A binder at this site on a protein-tyrosine-phosphatase from Allisonella had to cover exposed methionine, leucine and isoleucine side chains while accommodating the charged residues and loop backbone beside them. Burying nonpolar surface is generally favorable, but burying a polar group without a partner is costly. All structures and binding effects described here were predicted, and none was measured experimentally.

Target sequence: MKSILFVTYGDSFRPPMALYILGHLAKDEGIELAVDSAHVKDGVGEPVTEKAITTLARYGIEGGTEYCSQMEWNMYDIYDFIVYMDDAARWPLFKIIGGDPDDKVHCFSEFMGMKGTIINPELTRDYDLSFKIQKAACEKILELIRGTRNE

Starting binder sequence: DADIENFPVELEKDGYTAKVYLLRKEDLEEFMGQKIDTPGEYGLVAFIFDKNDNVIYFRGMPLPEEVRTLEDKKKAALAFAKKVIEEVKNQ

Here is the predicted structure of the unmutated complex.
Amino acid sequence: MKSILFVTYGDSFRPPMALYILGHLAKDEGIELAVDSAHVKDGVGEPVTEKAITTLARYGIEGGTEYCSQMEWNMYDIYDFIVYMDDAARWPLFKIIGGDPDDKVHCFSEFMGMKGTIINPELTRDYDLSFKIQKAACEKILELIRGTRNE
Amino acid sequence: DADIENFPVELEKDGYTAKVYLLRKEDLEEFMGQKIDTPGEYGLVAFIFDKNDNVIYFRGMPLPEEVRTLEDKKKAALAFAKKVIEEVKNQ
């Protein structure tokens, strides 16, 4: 069973969407996958936004109000993939884990073959766009996992 | 900013749809993951959709300081949309 950790600085809409989208897609295909999320900001993270939950529901995905874990140094060895979703998370993540000797750390957009991060849906006022971007990336992640599983 | 609220600018061309958003420069820097050392205060982000409504590409660019009015920002956005669609077609 493969495991993935989505990482942000501390926002409450991008990791929750990715978490539930990938979990939903994996369940639909009967793929066993552990999916978690964490924040690199010190302290208690923010709850999942109502807009993220509502958007997921429009696409038939039941989302929860689950809370992101605080990223800790020992989590590096737990997950097969560590995927950061925003630029603000990148440097603190590497500071916490001390490096990436096993080449586990990826930018979320990298799975779409692009540069940049996932745009904050507050800036676009378009949560459906955020969903579509994240779904496209999650489908690519799942394709990769299917490939390694079939080997 | 009232100009931001007049976005996205949309273009359908050659089987693709482009949606182009206006952002403040600092938000564009967050999107691109790098500092932008130009005098303008704004930038553009384009998202490209295929005919099945899948997002297949996105790209950002800073706006020159000379692009000041909403009308000129929208003209720049349409030009960017056309350019990015051509990039997608060539890949």
């Amino acid at each position: 069973m493969k495991s993935i950790l989505f990482v942000t600085y501390g926002d409450s809409f991008r990791p929750p969407m990715a978490l539930y989208i990938l979990g939903h897609l994996a369940k639909d295909e009967g793929i066993e996958l552990a999916v978690d999320s964490a924040h690199v900001k010190d302290g208690v993270g923010e709850p999942v936004t109502e807009k993220a939950i509502t958007t997921l529901a429009r696409y038939g995905i039941e989302g929860g109000t689950e809370y992101c874990s605080q990223m800790e140094w020992n989590m590096y060895d737990i997950y097969d993939f560590i995927v950061y979703m925003d630029d603000a998370a990148r440097w603190p993540l590497f500071k916490i884990i001390g490096g990436d000797p096993d080449d586990k750390v990826h930018c979320f957009s990298e799975f779409m073959g692009m540069k940049g991060t996932i745009i904050n849906p507050e800036l676009t006022r378009d949560y459906d766009l955020s969903f579509k971007i994240q779904k496209a990336a999650c489908e690519k992640i799942l394709e990769l996992i299917r490939g390694t599983r079939n080997e | 900013d009232a100009d931001i609220e007049n976005f996205p600018v949309e273009l359908e061309k050659d089987g693709y749809t482009a949606k182009v958003y206006l952002l403040r420069k600092e938000d564009l820097e967050e999107f691109m993951g790098q500092k932008i050392d130009t005098p303008g205060e704004y930038g553009l982000v384009a998202f490209i959709f295929d005919k099945n409504d899948n997002v297949i590409y996105f790209r950002g660019m800073p706006l020159p300081e000379e692009v000041r009015t909403l009308e000129d920002k929208k003209k720049a956005a349409l030009a960017f949309a056309k350019k990015v669609i051509e990039e997608v077609k060539n890949q």

Each variant was built from and compared with the working design, the best obtained so far, which was initially the starting binder.

The first variant combined Y21M and F31W. Binder Tyr21, on strand 2, lay against target Thr124 and Leu129 and hydrogen-bonded to Asp126; Phe31, on helix 2, contacted target Ile119 and bonded through its backbone to Thr117. The pair ranked far lower, with no reliable binding arrangement. Losing one ring or enlarging the other may have spoiled the fit.

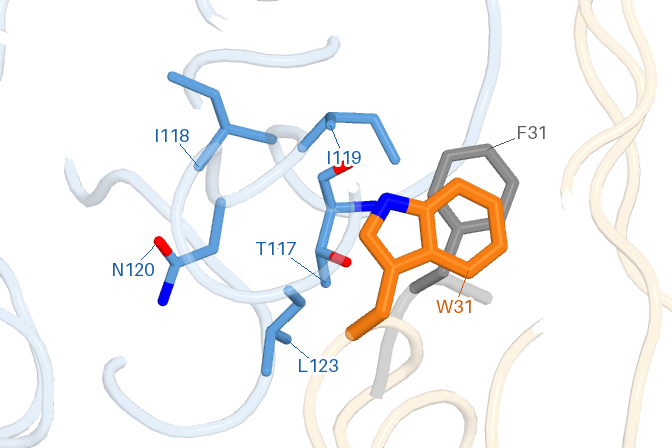
F31W near target Thr117, Ile119 and Leu123, with the old side chain gray, the new one orange and target residues blue. These views use one predicted model apiece and draw its polar contacts as dashes; some don't hold up in repeat predictions, and the text doesn't count them.

Y21F came with D27Y and E30Q in helix 2. Binder Asp27 touched target Leu123, while Glu30 approached the like charges of target Asp86 and Asp87 and hydrogen-bonded to Asp87 and Thr117. The ranking was essentially unchanged. Phe21 lost the Asp126 bond but still met Thr124 and Leu129, Tyr27 met Leu123, and Gln30 bonded to Thr117 backbone to backbone. Relief of repulsion may have offset lost contacts.

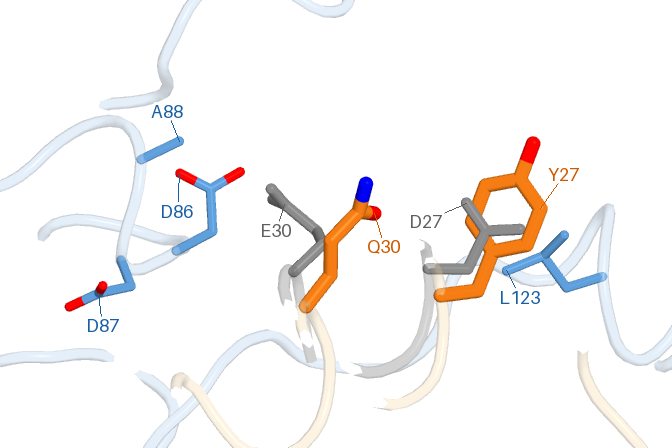
E30Q and D27Y with target Asp86, Asp87, Ala88 and Leu123.

E5N, D27E and D53E altered binder Glu5, which grazed target Arg125 from helix 1, Asp27 beside target Leu123, and the loop residue Asp53, salt-bridged to target Lys132. Binding was predicted to weaken greatly, and no dependable complex emerged. Two replacements preserved charge, so side-chain reach may have mattered, although the lost charge at position 5 could also have contributed.

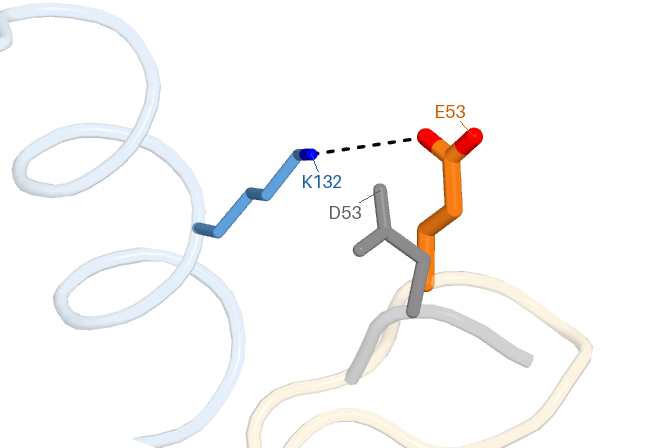
D53E beside target Lys132.

E5Q, again beside target Arg125, was joined by V55I and Y57F. Binder Val55 rested on target Lys132 and Ile133 from a loop, and Tyr57 on target Met114 from strand 4. This variant ranked far lower and could not be placed with confidence. No contacts were available to explain why such conservative replacements fared poorly.

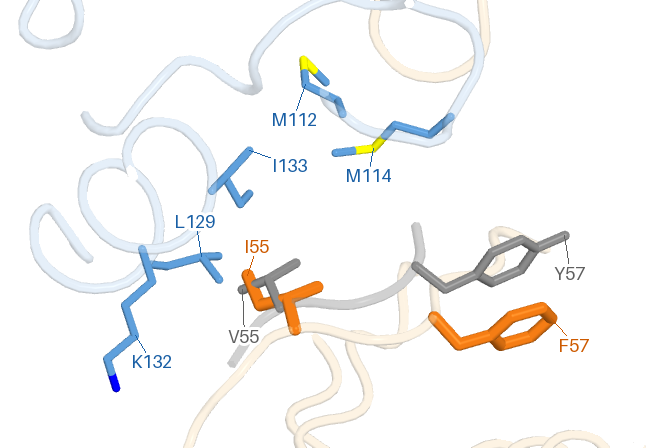
V55I and Y57F with target Met114, Leu129, Lys132 and Ile133.

Y21H, F47I and V55L surrounded target Leu129 and Ile133. Binder Tyr21 touched the former, Val55 the latter, and Phe47, on strand 3, both of them and Ile119. Together the replacements were predicted to destabilize the complex severely, leaving its geometry uncertain. Reshaping several side chains over one nonpolar patch probably disturbed their fit.

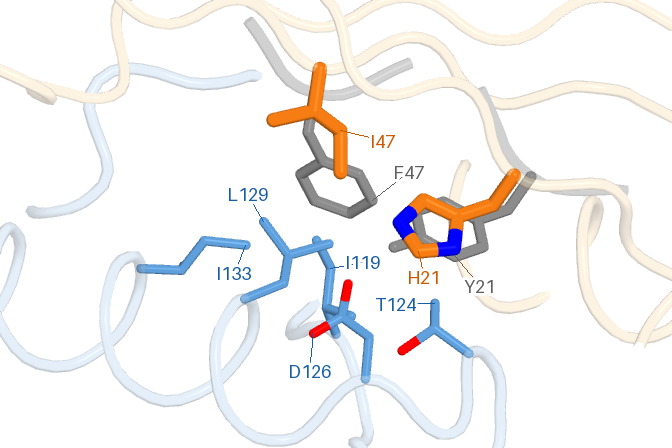
Y21H and F47I with target Ile119, Asp126, Leu129 and Ile133.

F31I and F58M removed the binder rings lying against target Ile119 and against target Met112 and Met114, respectively. Predicted binding hardly changed. Ile31 kept Ile119 and the backbone-to-backbone bond with Thr117, while Met58 kept only Met114. Aliphatic side chains apparently sufficed at both positions.

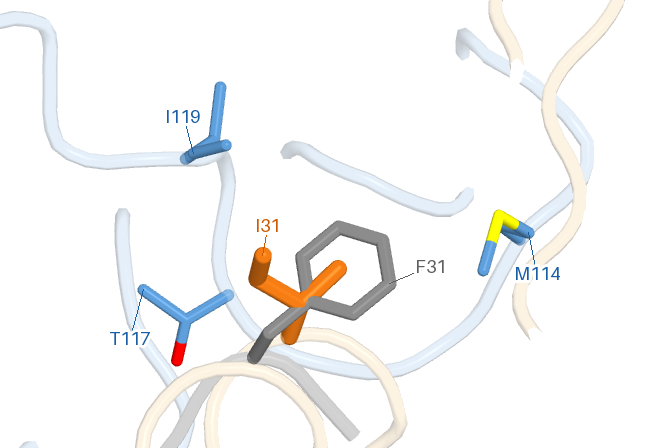
F31I with target Met114, Thr117 and Ile119.

F47G, F49I and Y57F affected binder Phe47 on the target's nonpolar patch, its strand neighbor Phe49 on target Leu129, and Tyr57 on target Met114. The variant ranked about level. Gly47 made no stable contact, and Ile49 and Phe57 only brushed their partners. The binder shifted, however, bringing its Val55 onto Leu129 and Glu30 onto target Leu123, which may have compensated.

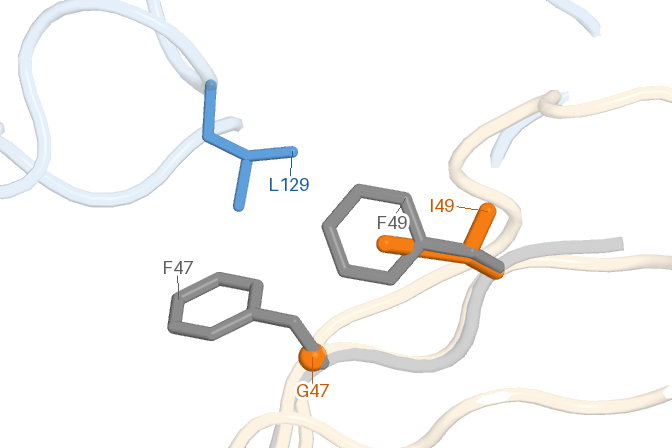
F47G and F49I near target Leu129, with the old binder superposed on the new pose.

G33K replaced a binder loop glycine marginally touching target Asp87, and F47Y added a hydroxyl to the ring over target Ile119, Leu129 and Ile133. Weaker binding was predicted, without a trustworthy arrangement. The hydroxyl may have lacked a partner, or the loop may have needed glycine's flexibility.

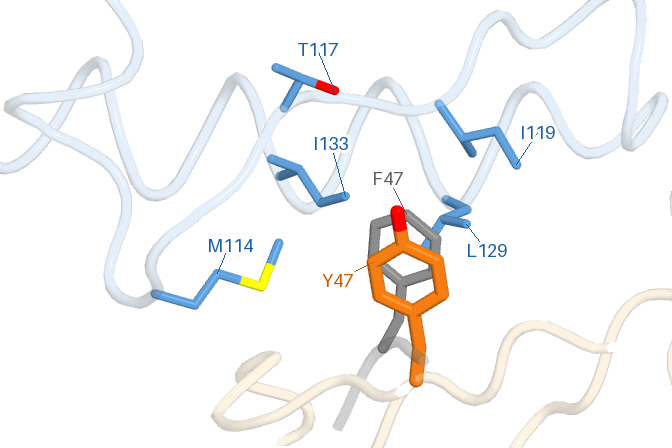
F47Y with target Ile119, Leu129 and Ile133.

E5Y and M32R changed peripheral binder residues: Glu5 grazed target Arg125, and Met32, on helix 2, grazed target Gly116. The pair ranked higher and became the working design. Tyr5 lay against Arg125, and the backbone of binder Phe7 gained a hydrogen bond to that arginine, while Arg32 still only brushed Gly116. An aromatic face suits arginine's flat guanidinium group, though neither replacement was isolated.

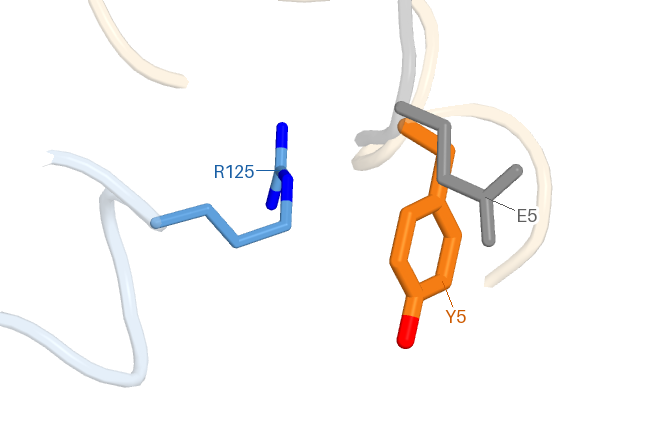
E5Y beside target Arg125.

L28V shortened a helix 2 residue with no stable target contact, and R32M reversed the binder replacement near target Gly116. This was predicted to destabilize the complex. Met32 skimmed target Lys115 and Gly116, and binder Glu30 lost its contacts with target Asp87. Arginine may have helped near that acidic residue, or Leu28 may have supported the helix.

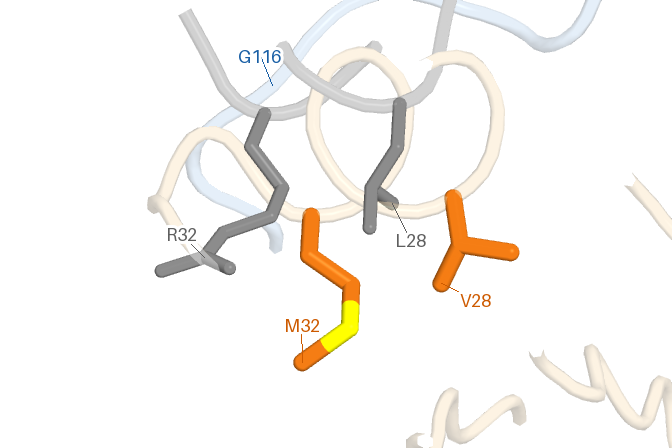
R32M and L28V, with target Gly116.

F49V and D53P removed the binder ring on target Leu129 and the carboxylate paired with target Lys132. The variant ranked far lower, and its placement was unresolved. Proline cannot form the salt bridge and restricts the backbone, a plausible cause given that a smaller residue at position 49 had been tolerated earlier.

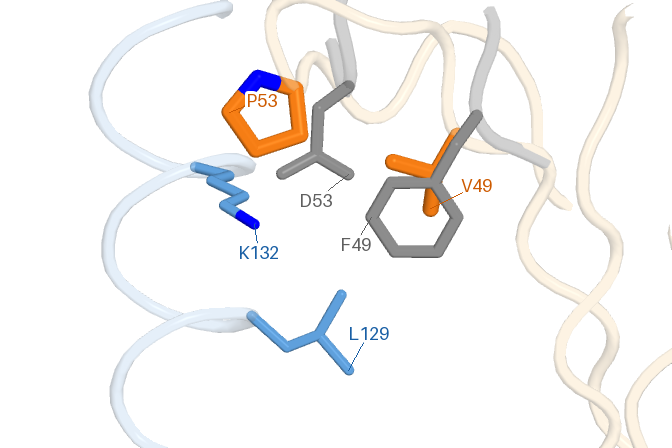
D53P and F49V with target Leu129 and Lys132, the variant superposed on the earlier pose.

E30G accompanied V55I. Binder Glu30 hydrogen-bonded to target Asp87, Ala88 and Thr117, and Val55 met target Lys132 and Ile133. A large loss of binding was predicted. Ile55 retained both partners, but Gly30 only skimmed target Gly116 and Thr117, and binder Phe31 lost its Thr117 bonds. Glycine probably loosened the helix that presented this backbone.

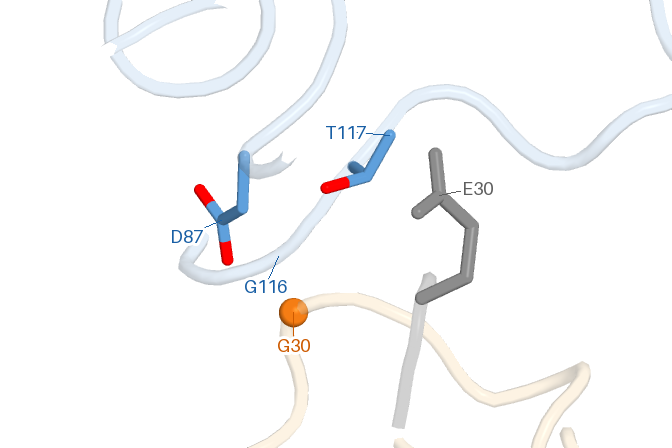
E30G with target Asp87, Gly116 and Thr117, the old binder superposed on the new pose.

I36S changed a binder loop residue without stable target contact, while F49L replaced the ring on target Leu129. The pair was predicted to strengthen binding and was carried forward. Ser36 remained clear of the target, and Leu49 left Leu129 and only grazed Lys132, so the contacts did not explain the gain.

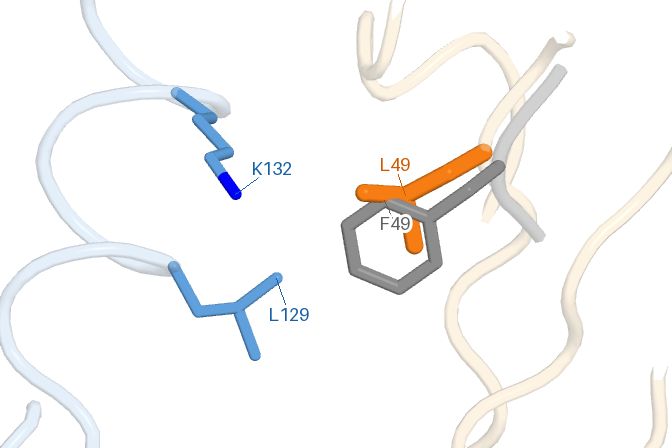
F49L with target Leu129 and Lys132.

Y5E, R32M and L49F restored starting residues where binder Tyr5 lay on target Arg125, Arg32 brushed target Gly116 and Leu49 brushed target Lys132. The combination ranked lower. Phe49 regained Leu129 and Met32 stayed near Gly116, but Glu5 hardly reached Arg125. This suggested that the retained I36S did not account for the accumulated gains by itself.

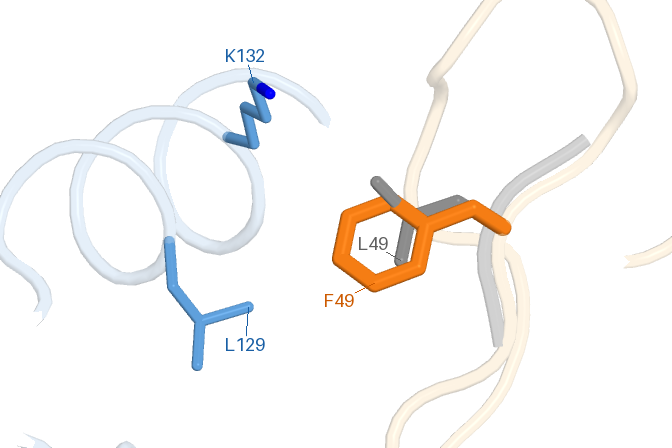
L49F with target Leu129 and Lys132.

A2S and A79E, in binder helices 1 and 3, changed residues without stable target contacts; the accompanying F58M replaced a ring touching target Ser109, Met112 and Met114. The set was predicted to stabilize the complex and became the working design. Met58 met both methionines and target Ile118, binder Phe31 reached Met114, and Glu30 moved from target Asp86 toward Thr117, although Tyr21 lost its bond to target Asp126. Methionine's flexibility may have helped, but F58M had brought no gain alongside F31I, and the distant replacements could have contributed.

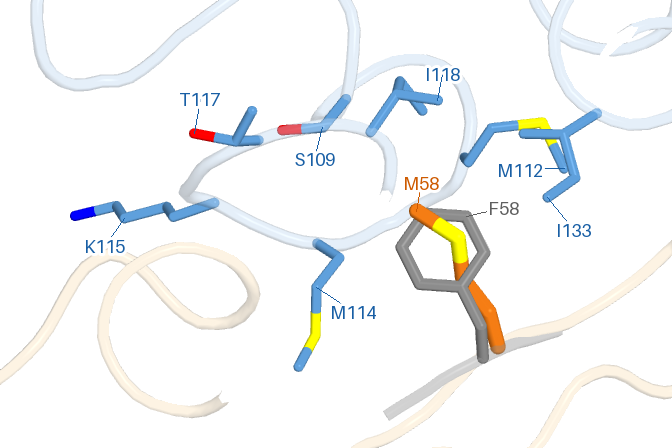
F58M with target Ser109, Met112, Met114 and Ile118.

F31Y, R32K and F47L were then combined. Binder Phe31 and Arg32 both touched target Met114, Phe31 also bonded to Thr117, and Phe47 covered target Ile119, Leu129 and Ile133. The ranking fell sharply. The binder shifted: Tyr31 met Thr117 and Ile119, Lys32 only grazed target Asp87, Leu47 kept just Ile119, and binder Glu30 lost its Thr117 bonds. Uncovering nonpolar surface while disrupting backbone pairing was the likely cost.

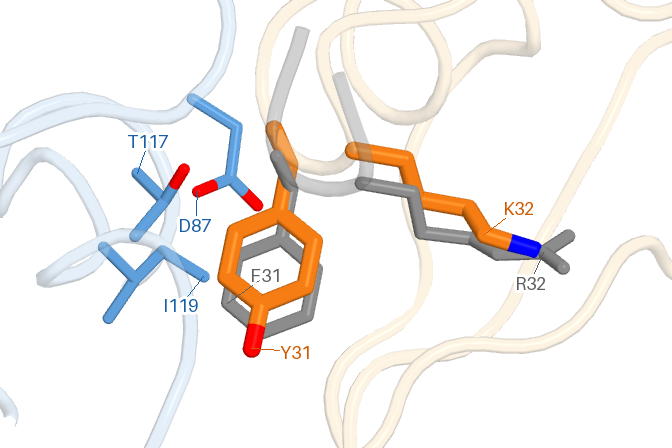
F31Y and R32K with target Asp87, Thr117 and Ile119, the old binder superposed on the new pose.

L23A truncated a strand 2 leucine resting on target Ile119 and Leu123. With it came G33A and R59F, at binder positions that skimmed the target around Lys115 and Met114, respectively. Much weaker binding was predicted, with no credible docked structure. Alanine probably left a nonpolar gap, though either companion could have contributed.

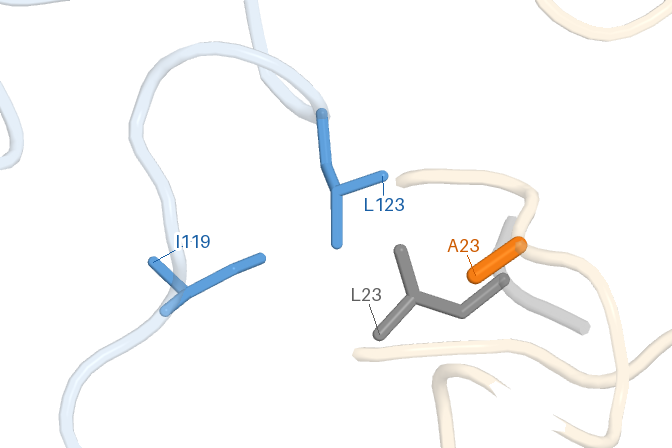
L23A with target Ile119 and Leu123.

G33D and V55D placed carboxylates where binder Gly33 approached target Asp87, Lys115 and Gly116, and where Val55 covered target Lys132 and Ile133. The variant ranked far lower. Neither aspartate held a stable contact, and the shifted binder lost the bonds from its Glu30 to target Thr117. Charge was probably ill suited to the neighborhoods of Asp87 and Ile133.

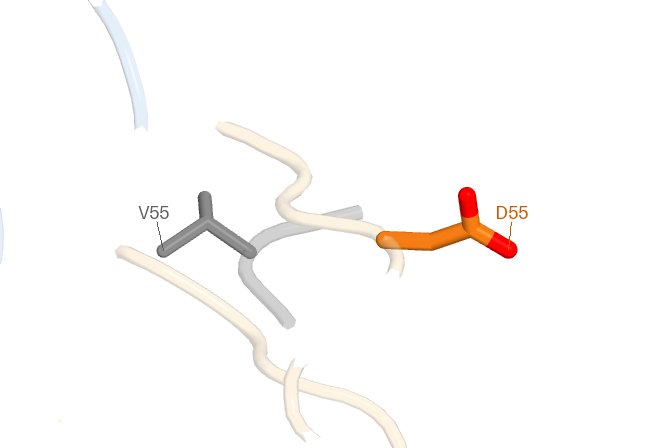
V55D, with the old binder superposed on the new pose and no target residue close enough to draw.

The best design overall carried A2S, E5Y, M32R, I36S, F49L, F58M and A79E. It ranked far higher than the starting binder, and its interface was predicted with confidence.

Final binder sequence: DSDIYNFPVELEKDGYTAKVYLLRKEDLEEFRGQKSDTPGEYGLVAFILDKNDNVIYMRGMPLPEEVRTLEDKKKAALEFAKKVIEEVKNQ

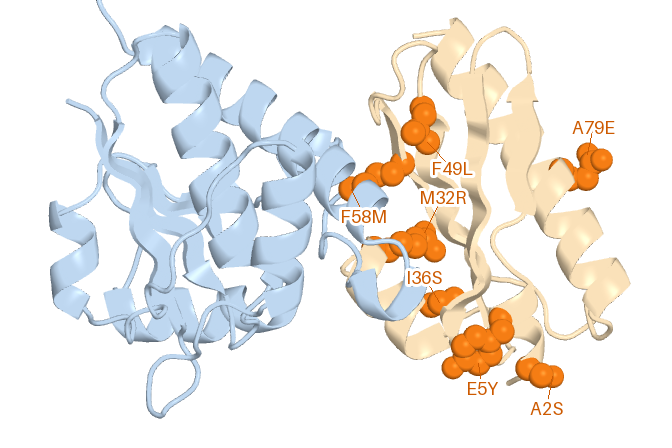
The final complex, with the target pale blue, the binder pale orange and side chains differing from the start shown as orange spheres.

The predictions favored a nonpolar center, with binder Tyr21, Leu23, Phe47 and Val55 covering target Ile119, Leu123, Thr124, Leu129 and Ile133, and binder Phe31 and Met58 gathered around target Met114. Position 21 accepted either tyrosine or phenylalanine, and removal of the Phe47 ring was tolerated only once, with a shifted pose. Around this center, the favored design paired the backbone of its residues 30 and 31 with target Thr117, laid an aromatic residue 5 against target Arg125 and placed Arg32 beside Met114. It also kept salt bridges from binder Lys19 to target Asp126 and from binder Asp53 to target Lys132.

The predictions disfavored glycine at binder position 30, rings larger than phenylalanine at 31, truncation of Leu23, and every replacement tried at Gly33, Asp53 or Val55. Because replacements always came in groups, these preferences remained inferences about individual positions.